# Designing an antibody Fv against a DUF424 family protein

The site on this DUF424 family protein from Thermoplasmata mixes acidic side chains with exposed backbone and small nonpolar patches. A binder has to cover that surface while compensating its polar groups for the water they lose.

Target sequence: MSGTFYFKEHKHPKETLFAICDSEILGETFRDGDIRITVEESFYGGDLIEEVDLRSVIGSFTIINIVGNRAVDLAIEEGIIDPECVIVIGGVKHAQAVTL

Starting Fv: VH: DVQLQESGPSLVKPSQTLSLTCSVTGDSVRLRGWSWIRKFPGNRLEYMGYVNLNGITFYNPSLKSRISITRDTSKNQYYLDLNSVTTEDTATYYCANRNVLYWGQGTLVTVSA VL: DIVLTQSPATLSVTPGNSVSLSCRASQSVSDYFHWYQQKSHESPRLLIKFATKLESGIPSRFSGSGSGTDFTLSINSVETEDFGMYFCQQFLSTPHTFGGGTKLEIK

This is the structural model for those sequences.
Amino acid sequence: MSGTFYFKEHKHPKETLFAICDSEILGETFRDGDIRITVEESFYGGDLIEEVDLRSVIGSFTIINIVGNRAVDLAIEEGIIDPECVIVIGGVKHAQAVTL
Amino acid sequence: DVQLQESGPSLVKPSQTLSLTCSVTGDSVRLRGWSWIRKFPGNRLEYMGYVNLNGITFYNPSLKSRISITRDTSKNQYYLDLNSVTTEDTATYYCANRNVLYWGQGTLVTVSA
Amino acid sequence: DIVLTQSPATLSVTPGNSVSLSCRASQSVSDYFHWYQQKSHESPRLLIKFATKLESGIPSRFSGSGSGTDFTLSINSVETEDFGMYFCQQFLSTPHTFGGGTKLEIK
């Protein structure tokens, strides 16, 4: 795996939403029993971005939505996501954060 | 590359407030969470607390109302205030990112009459 | 608070031999766990992140294993530059906590 991510910015008048996923999981569905998450291309399918570039921009959101073990761990490293706020569905980490 | 540098007094008298500054270069203080850690004589490390990207703080219960962590995003700095110090607060103080992947160089603060 | 217990407190080794350092958590921390090295008069240096991931720039003779409550740092063929203090840290819950350290010293 090349250490790449999909990065999509959804801009609105007062919000900047970053949708990020590990590059290898775009379009996939993960399940724990009746609970599932689908990594929708329409939401996460943006630009393919390298780790170093993601680290430099990842904090510039008002809302961030991250799916993928590599992407969530990177966000934890960057001090954006607490481990306590991570949920795991089908072995895949998901986390969100907002800025005020 | 992100760099953290502690500054402040090296000697503080008992009952005074210990005040330290962390200057951050290569990153924006507003965009991350940042923490203070100290190392006592005898090599014990203590996580003192953090301020998150929304300016919300967490303080180690062992420090309770004595600690304050603040930031000034326009100066790209964040701060530690530790009130009512005693000789038991003698330690090397480090700034670090919130989950402690990298550390500042540390500054020794001695609390002595 | 989650207590991390490091053992041994001191480990004496002849350069070229291999060693393992232990850290045990009082409750599961999953893989939210780091290893640090601290040499005299230096800041701690991250060696292993997320229990098993070697940090960039750290020699491959260092490795981490474990998950949950039992963690091991291994150093294959210790070199003279490796002597110093080693600390473990959990970052699952606040306050984050550190182990008491293992001093690695020349035999």

Binder residues carry H: for the heavy chain or L: for the light chain, and target residues have no prefix. Numbering is sequential along each chain. All structures and effects on binding are computed, and none has been tested experimentally. Each round starts from the best design so far and is judged against it, and only predicted improvements carry forward.

## Round 1: H:L31->E

H:L31, in CDR-H1, rests against G59 in a target loop. The glutamate variant is predicted to keep its affinity and is not adopted. It still touches G59 and adds packing and a hydrogen bond with S60, a gain that the cost of desolvating a carboxylate may cancel.

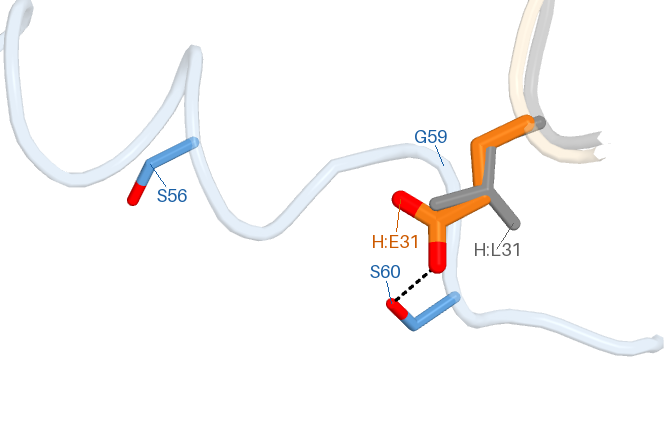
H:L31->E near S56, G59 and S60, with the old side chain gray, the new one orange and target residues blue. Throughout, dashed lines are the polar contacts of just the one model drawn; the text goes by what most predictions agree on, which may be fewer bonds.

## Round 2: H:Y50->W

H:Y50, in CDR-H2, only grazes D82. With tryptophan, modeled binding holds steady, so tyrosine stays. The larger ring finds no lasting contact, which suggests that bulk alone offers little here.

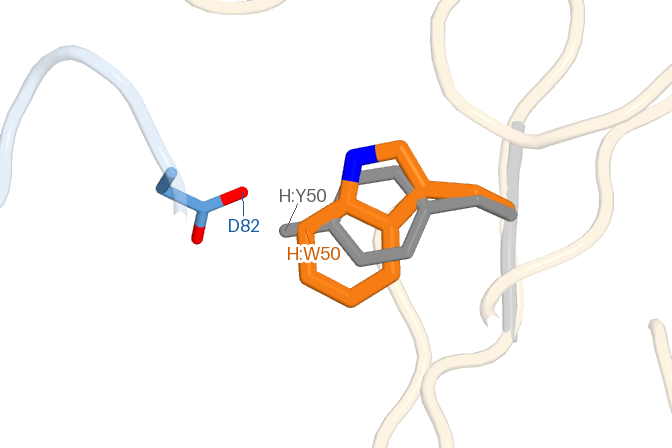
H:Y50->W beside target D82.

## Round 3: L:Y32->G/L:F50->I

L:Y32 in CDR-L1 lies against I76 and P83, while L:F50 in CDR-L2 covers the helical residues D73, I76 and E77. The pair seems to hurt predicted binding badly. No reliable complex emerges, so the new contacts are unknown. Removing both rings probably strips much of the cover from I76.

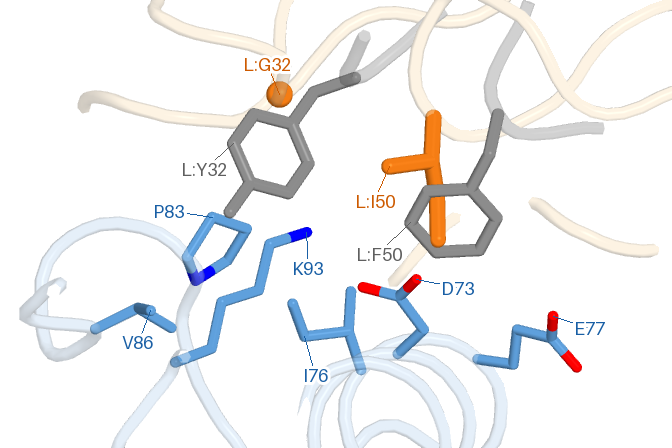
L:Y32->G/L:F50->I with target D73, I76, E77 and P83.

## Round 4: H:R32->G/H:N54->Q

H:R32 in CDR-H1 packs against E78, forms a salt bridge with it and hydrogen-bonds to the R55 backbone. H:N54 in CDR-H2 bonds to the backbone of V98 and L100. This variant is predicted to lose much of its affinity, and its placement is uncertain. Glycine cannot replace arginine's contacts, and glutamine may be too long for the backbone bonds, but the two effects cannot be separated.

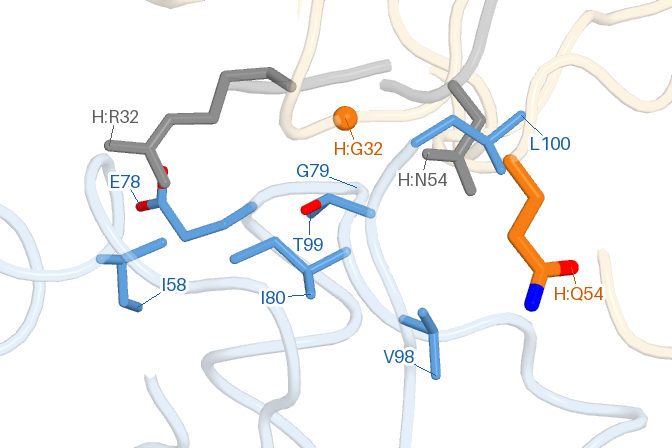
H:R32->G/H:N54->Q with target E78, V98, T99 and L100.

## Round 5: L:F50->E

This mutation alone replaces the ring lying across D73, I76 and E77. Computed binding deteriorates relative to the best design so far. Glutamate still touches E77 but gives up I76 and brings negative charge close to both D73 and E77. Repulsion and lost nonpolar packing probably both contribute.

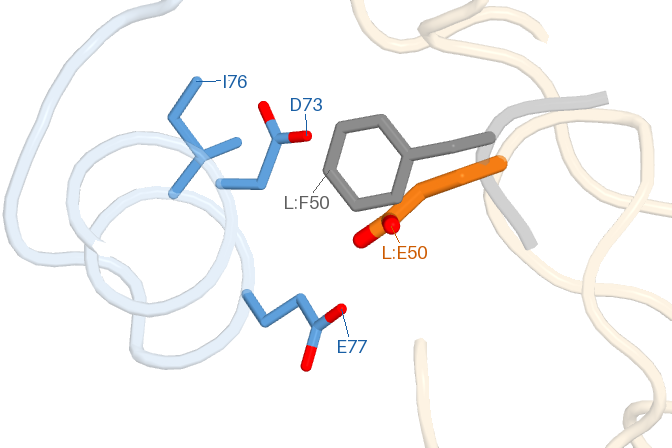
L:F50->E against target D73, I76 and E77.

## Round 6: H:R32->T/H:N99->I

H:R32 holds E78 and the R55 backbone, and H:N99 in CDR-H3 hydrogen-bonds to the I76 backbone. In the model, these mutations look very damaging to binding, and the Fv finds no dependable position. Threonine lacks arginine's reach and charge, while isoleucine's side chain cannot hydrogen-bond. Either could matter.

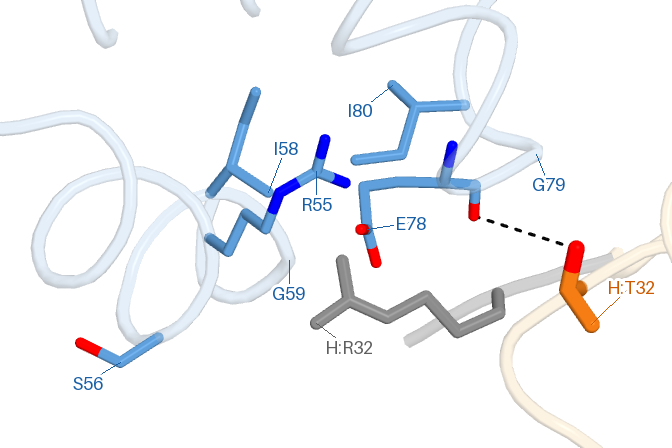
H:R32->T among target R55, G59, E78 and G79.

## Round 7: H:N54->L/H:N99->D

Both asparagines bond to target backbone, H:N54 at V98 and L100 and H:N99 at I76. The variant is expected to lose affinity sharply, and no trustworthy structure results. Neither new side chain can donate a hydrogen bond to a carbonyl, and aspartate adds negative charge near an acidic helix, which may explain the loss.

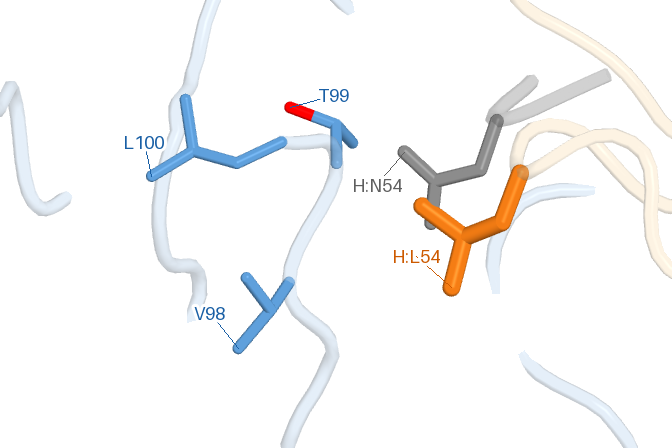
H:N54->L beside target V98, T99 and L100.

## Round 8: H:R32->G/H:N99->V

The arginine's links to E78 and R55 are again at stake, along with the asparagine's bond to I76. Predicted binding falls below that of the best design so far. Glycine only brushes E78, and valine scarcely reaches I76 and E77. L:L92 picks up P83, but H:L31 leaves G59, H:L53 leaves T99, and H:N97 loses its bond to the E77 backbone. The heavy chain appears to loosen beyond the mutated positions.

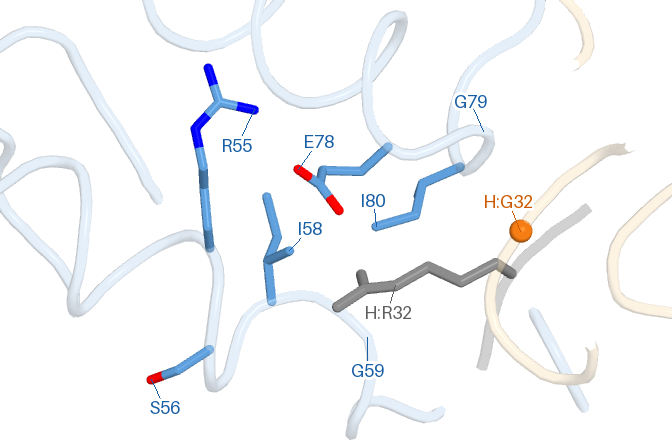
H:R32->G among target R55, G59, E78 and G79.

## Round 9: H:N99->S/L:F91->L

H:N99 bonds to the I76 backbone, and L:F91 in CDR-L3 presses on I76 and P83. The combination appears to hurt modeled binding. Serine bonds to the backbone of both I76 and E77 and packs against E77, whereas leucine keeps only a faint touch on P83. Lost aromatic packing may outweigh the extra hydrogen bond, though neither mutation is tested alone.

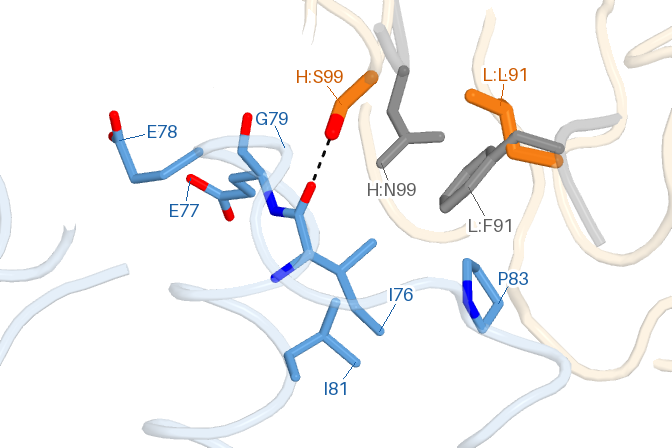
H:N99->S/L:F91->L with target I76, E77 and P83.

## Round 10: H:R32->H/H:G33->D

Next to H:R32 and its contacts with E78 and R55, H:G33 makes a backbone-to-backbone hydrogen bond with G79. This variant suffers a large loss of predicted affinity. The Fv docks differently, with histidine against H12 and bonded to E15, and aspartate bonded to Q96. Removing a positive charge and adding an acid where the backbones meet probably makes the original fit unfavorable.

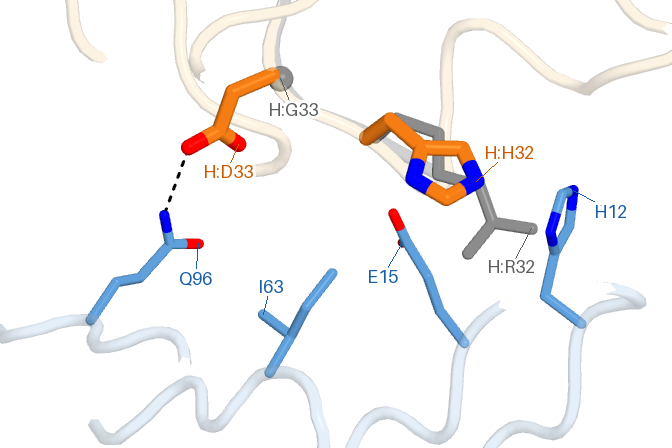
H:R32->H/H:G33->D with target H12, E15, I63 and Q96, the old binder laid onto the new pose.

## Round 11: L:Y32->H/L:F50->Q

These two rings share I76, with L:Y32 also on P83 and L:F50 on D73 and E77. Computed binding deteriorates steeply, leaving no convincing arrangement of the complex. As in round 3, the likely cause is lost packing, which smaller, more polar side chains seem unable to supply.

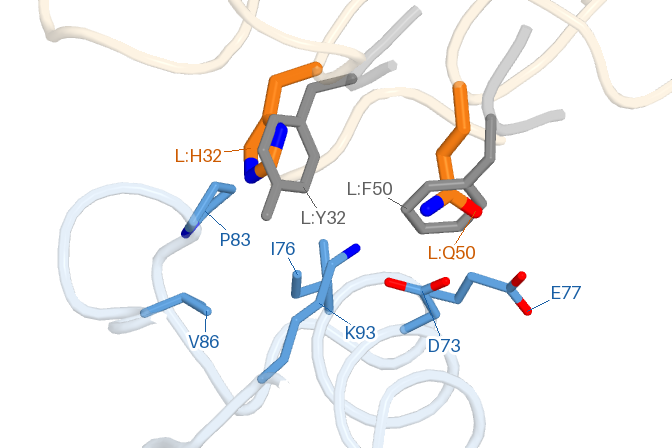
L:Y32->H/L:F50->Q with target D73, I76, E77 and P83.

## Round 12: H:I56->N/H:V100->R

Neither H:I56 in CDR-H2 nor H:V100 in CDR-H3 touches the target consistently. The pair seems to help predicted binding, and both mutations enter the best design so far. The new residues make no lasting contact either, but H:R98 gains a bond to the I81 backbone and H:N99 now packs against I76. A loop adjustment or long-range attraction to the acidic surface is possible, but direct contacts do not explain the gain.

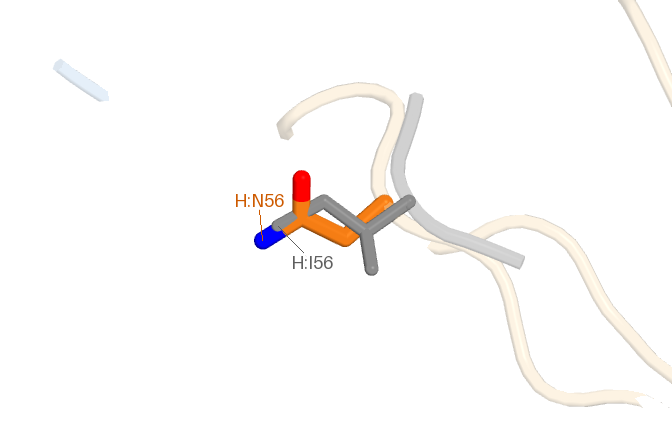
H:I56->N, with no target residue close enough to draw.

## Round 13: H:N99->F

H:N99 now both packs against I76 and bonds to its backbone. The phenylalanine variant gains predicted affinity and is carried forward. Its ring spans I76, G79 and P83, and L:L92 also reaches P83. H:R98 shifts its backbone bond from I81 to G79, while H:G33 loses its own bond to G79. Broad nonpolar contact apparently more than repays the hydrogen bonds given up.

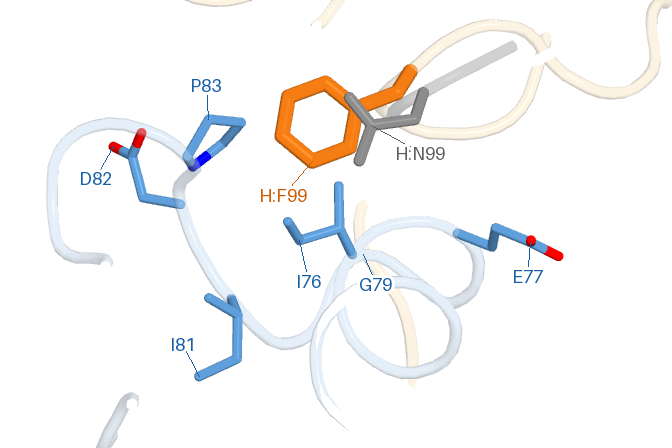
H:N99->F among target I76, G79, I81 and P83.

## Round 14: H:N97->D/H:F99->Y

H:N97 in CDR-H3 bonds to the E77 backbone, and H:F99 covers I76, G79 and P83. Modeled binding drops far below that of the best design so far. Tyrosine keeps the same partners, but aspartate loses the bond and hardly meets E77. This points to the exchange of a donor for an acid, although a cost from burying the tyrosine hydroxyl cannot be excluded.

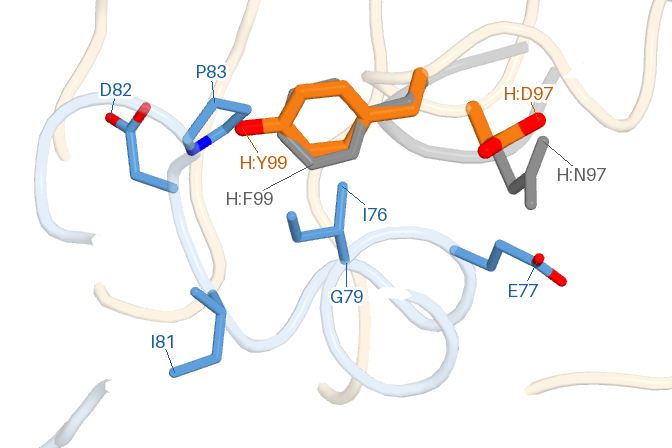
H:N97->D/H:F99->Y with target I76, E77, G79 and P83.

## Round 15: H:F99->T/L:Y32->L

Both rings lie on I76 and P83, and H:F99 also meets G79. The mutations appear to weaken computed binding severely, and no binding geometry is well supported. The smaller branched side chains probably leave this shared patch poorly covered.

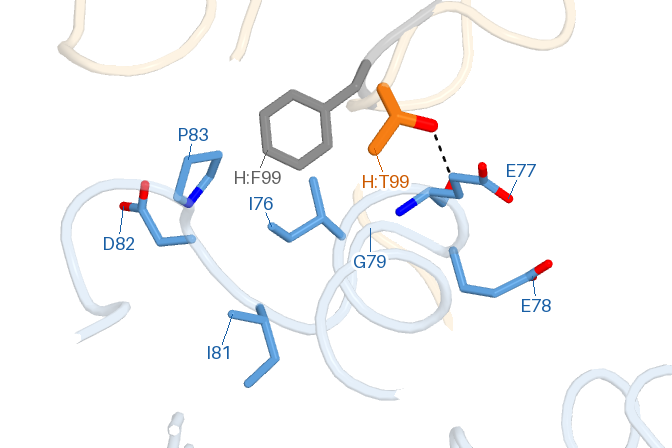
H:F99->T among target I76, G79, I81 and P83.

## Round 16: H:R100->V/L:T94->K

This round restores the original H:V100 and changes L:T94 in CDR-L3. Neither outgoing residue has a stable target contact. The variant is predicted to gain affinity and becomes the best design so far. Lysine forms salt bridges with D82 and E84, while valine stays out of steady contact. The bridges are the likeliest cause, though the reversion may contribute.

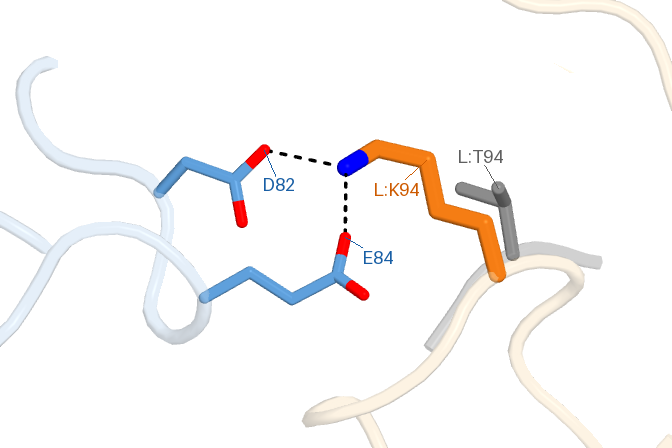
L:T94->K beside target D82 and E84.

## Round 17: H:L101->R/L:F50->S

H:L101 in CDR-H3 leans on E77, which L:F50 covers along with D73 and I76. Predicted binding deteriorates greatly. Arginine bridges to E78 but sits near the positive R55, and serine makes no lasting contact. H:R32 also loses its packing on E78, H:R98 its bond to G79, and L:L92 a contact with E84. A new salt bridge seems poor compensation for so much disruption.

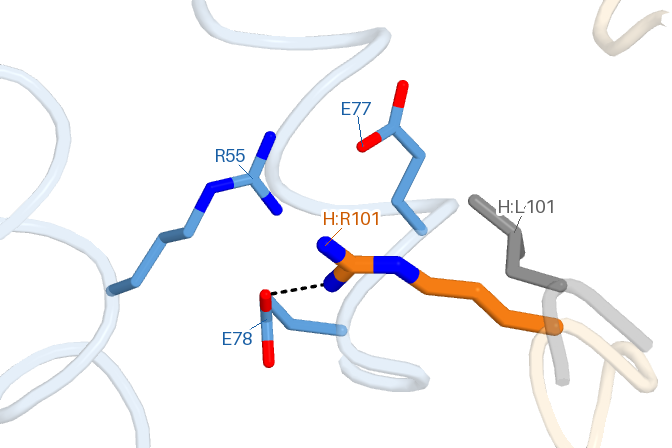
H:L101->R near target R55, E77 and E78.

## Round 18: H:R32->F

Here the arginine that holds E78 and the R55 backbone changes alone. The mutation seems to hurt modeled binding. Phenylalanine packs against G59, G79 and I80, and its backbone bonds to that of E78. However, the salt bridge and the R55 bond disappear, H:L31 leaves G59 and H:L53 leaves F61. Even with H:D27 no longer near the like-charged E78, the ring apparently cannot replace arginine's polar contacts.

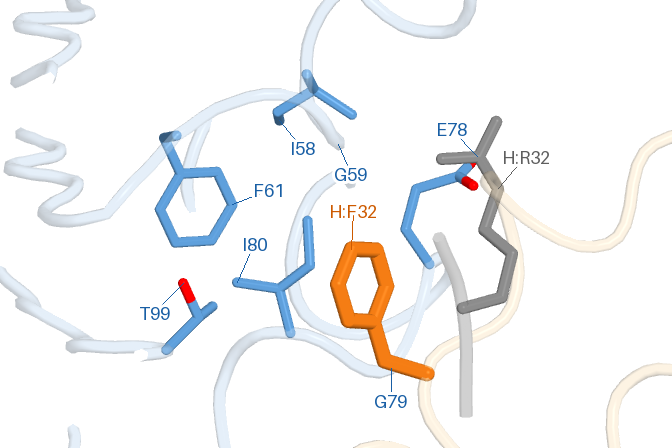
H:R32->F among target G59, F61, E78, G79 and I80.

## The resulting design: H:I56->N/H:N99->F/L:T94->K

The overall best design comes from round 16. It is predicted to bind far better than the start, and its interface is modeled with confidence.

Final Fv: VH: DVQLQESGPSLVKPSQTLSLTCSVTGDSVRLRGWSWIRKFPGNRLEYMGYVNLNGNTFYNPSLKSRISITRDTSKNQYYLDLNSVTTEDTATYYCANRFVLYWGQGTLVTVSA VL: DIVLTQSPATLSVTPGNSVSLSCRASQSVSDYFHWYQQKSHESPRLLIKFATKLESGIPSRFSGSGSGTDFTLSINSVETEDFGMYFCQQFLSKPHTFGGGTKLEIK

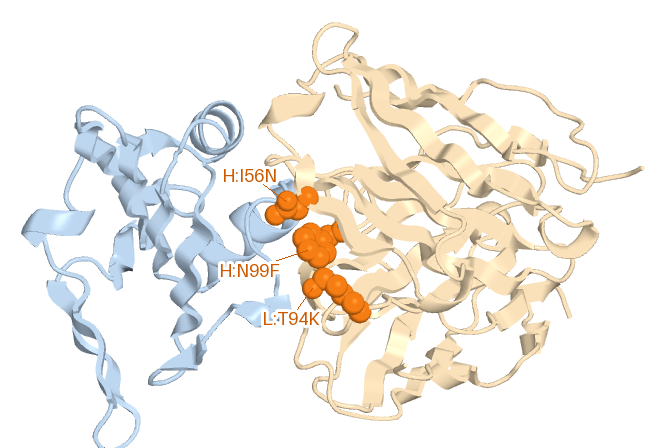
The whole final complex, with the target pale blue, the binder pale orange and side chains that differ from the start as orange spheres.

## What this target wants from a binder

The predictions favor aromatic cover over I76 and P83. H:F99, L:Y32 and L:F91 share that patch, and L:F50 extends the cover from I76 to D73 and E77. Single mutations support phenylalanine at H:99 and L:50, while the evidence for the other two rings comes only from paired changes.

Around this core, they favor long positive side chains that reach particular acids: H:R32 to E78, H:R98 to D82, and L:K94 to D82 and E84. L:K49 and L:K53 pair with E77 and D73, respectively, although they, like H:R98, are never varied. A neutral hydrogen-bond donor appears to suit H:97, facing the E77 backbone. H:L53 and H:L101 add packing, and H:N54 ends up against T99 without its initial backbone bonds. The contribution of H:N56 remains unresolved, and H:31 and H:50 each tolerate the one substitution tried.

The predictions argue against shrinking the aromatic cluster, replacing H:R32, or placing acids against the stretch from D73 to G79. They also discourage adding a hydrogen bond or salt bridge at the expense of the packing around I76.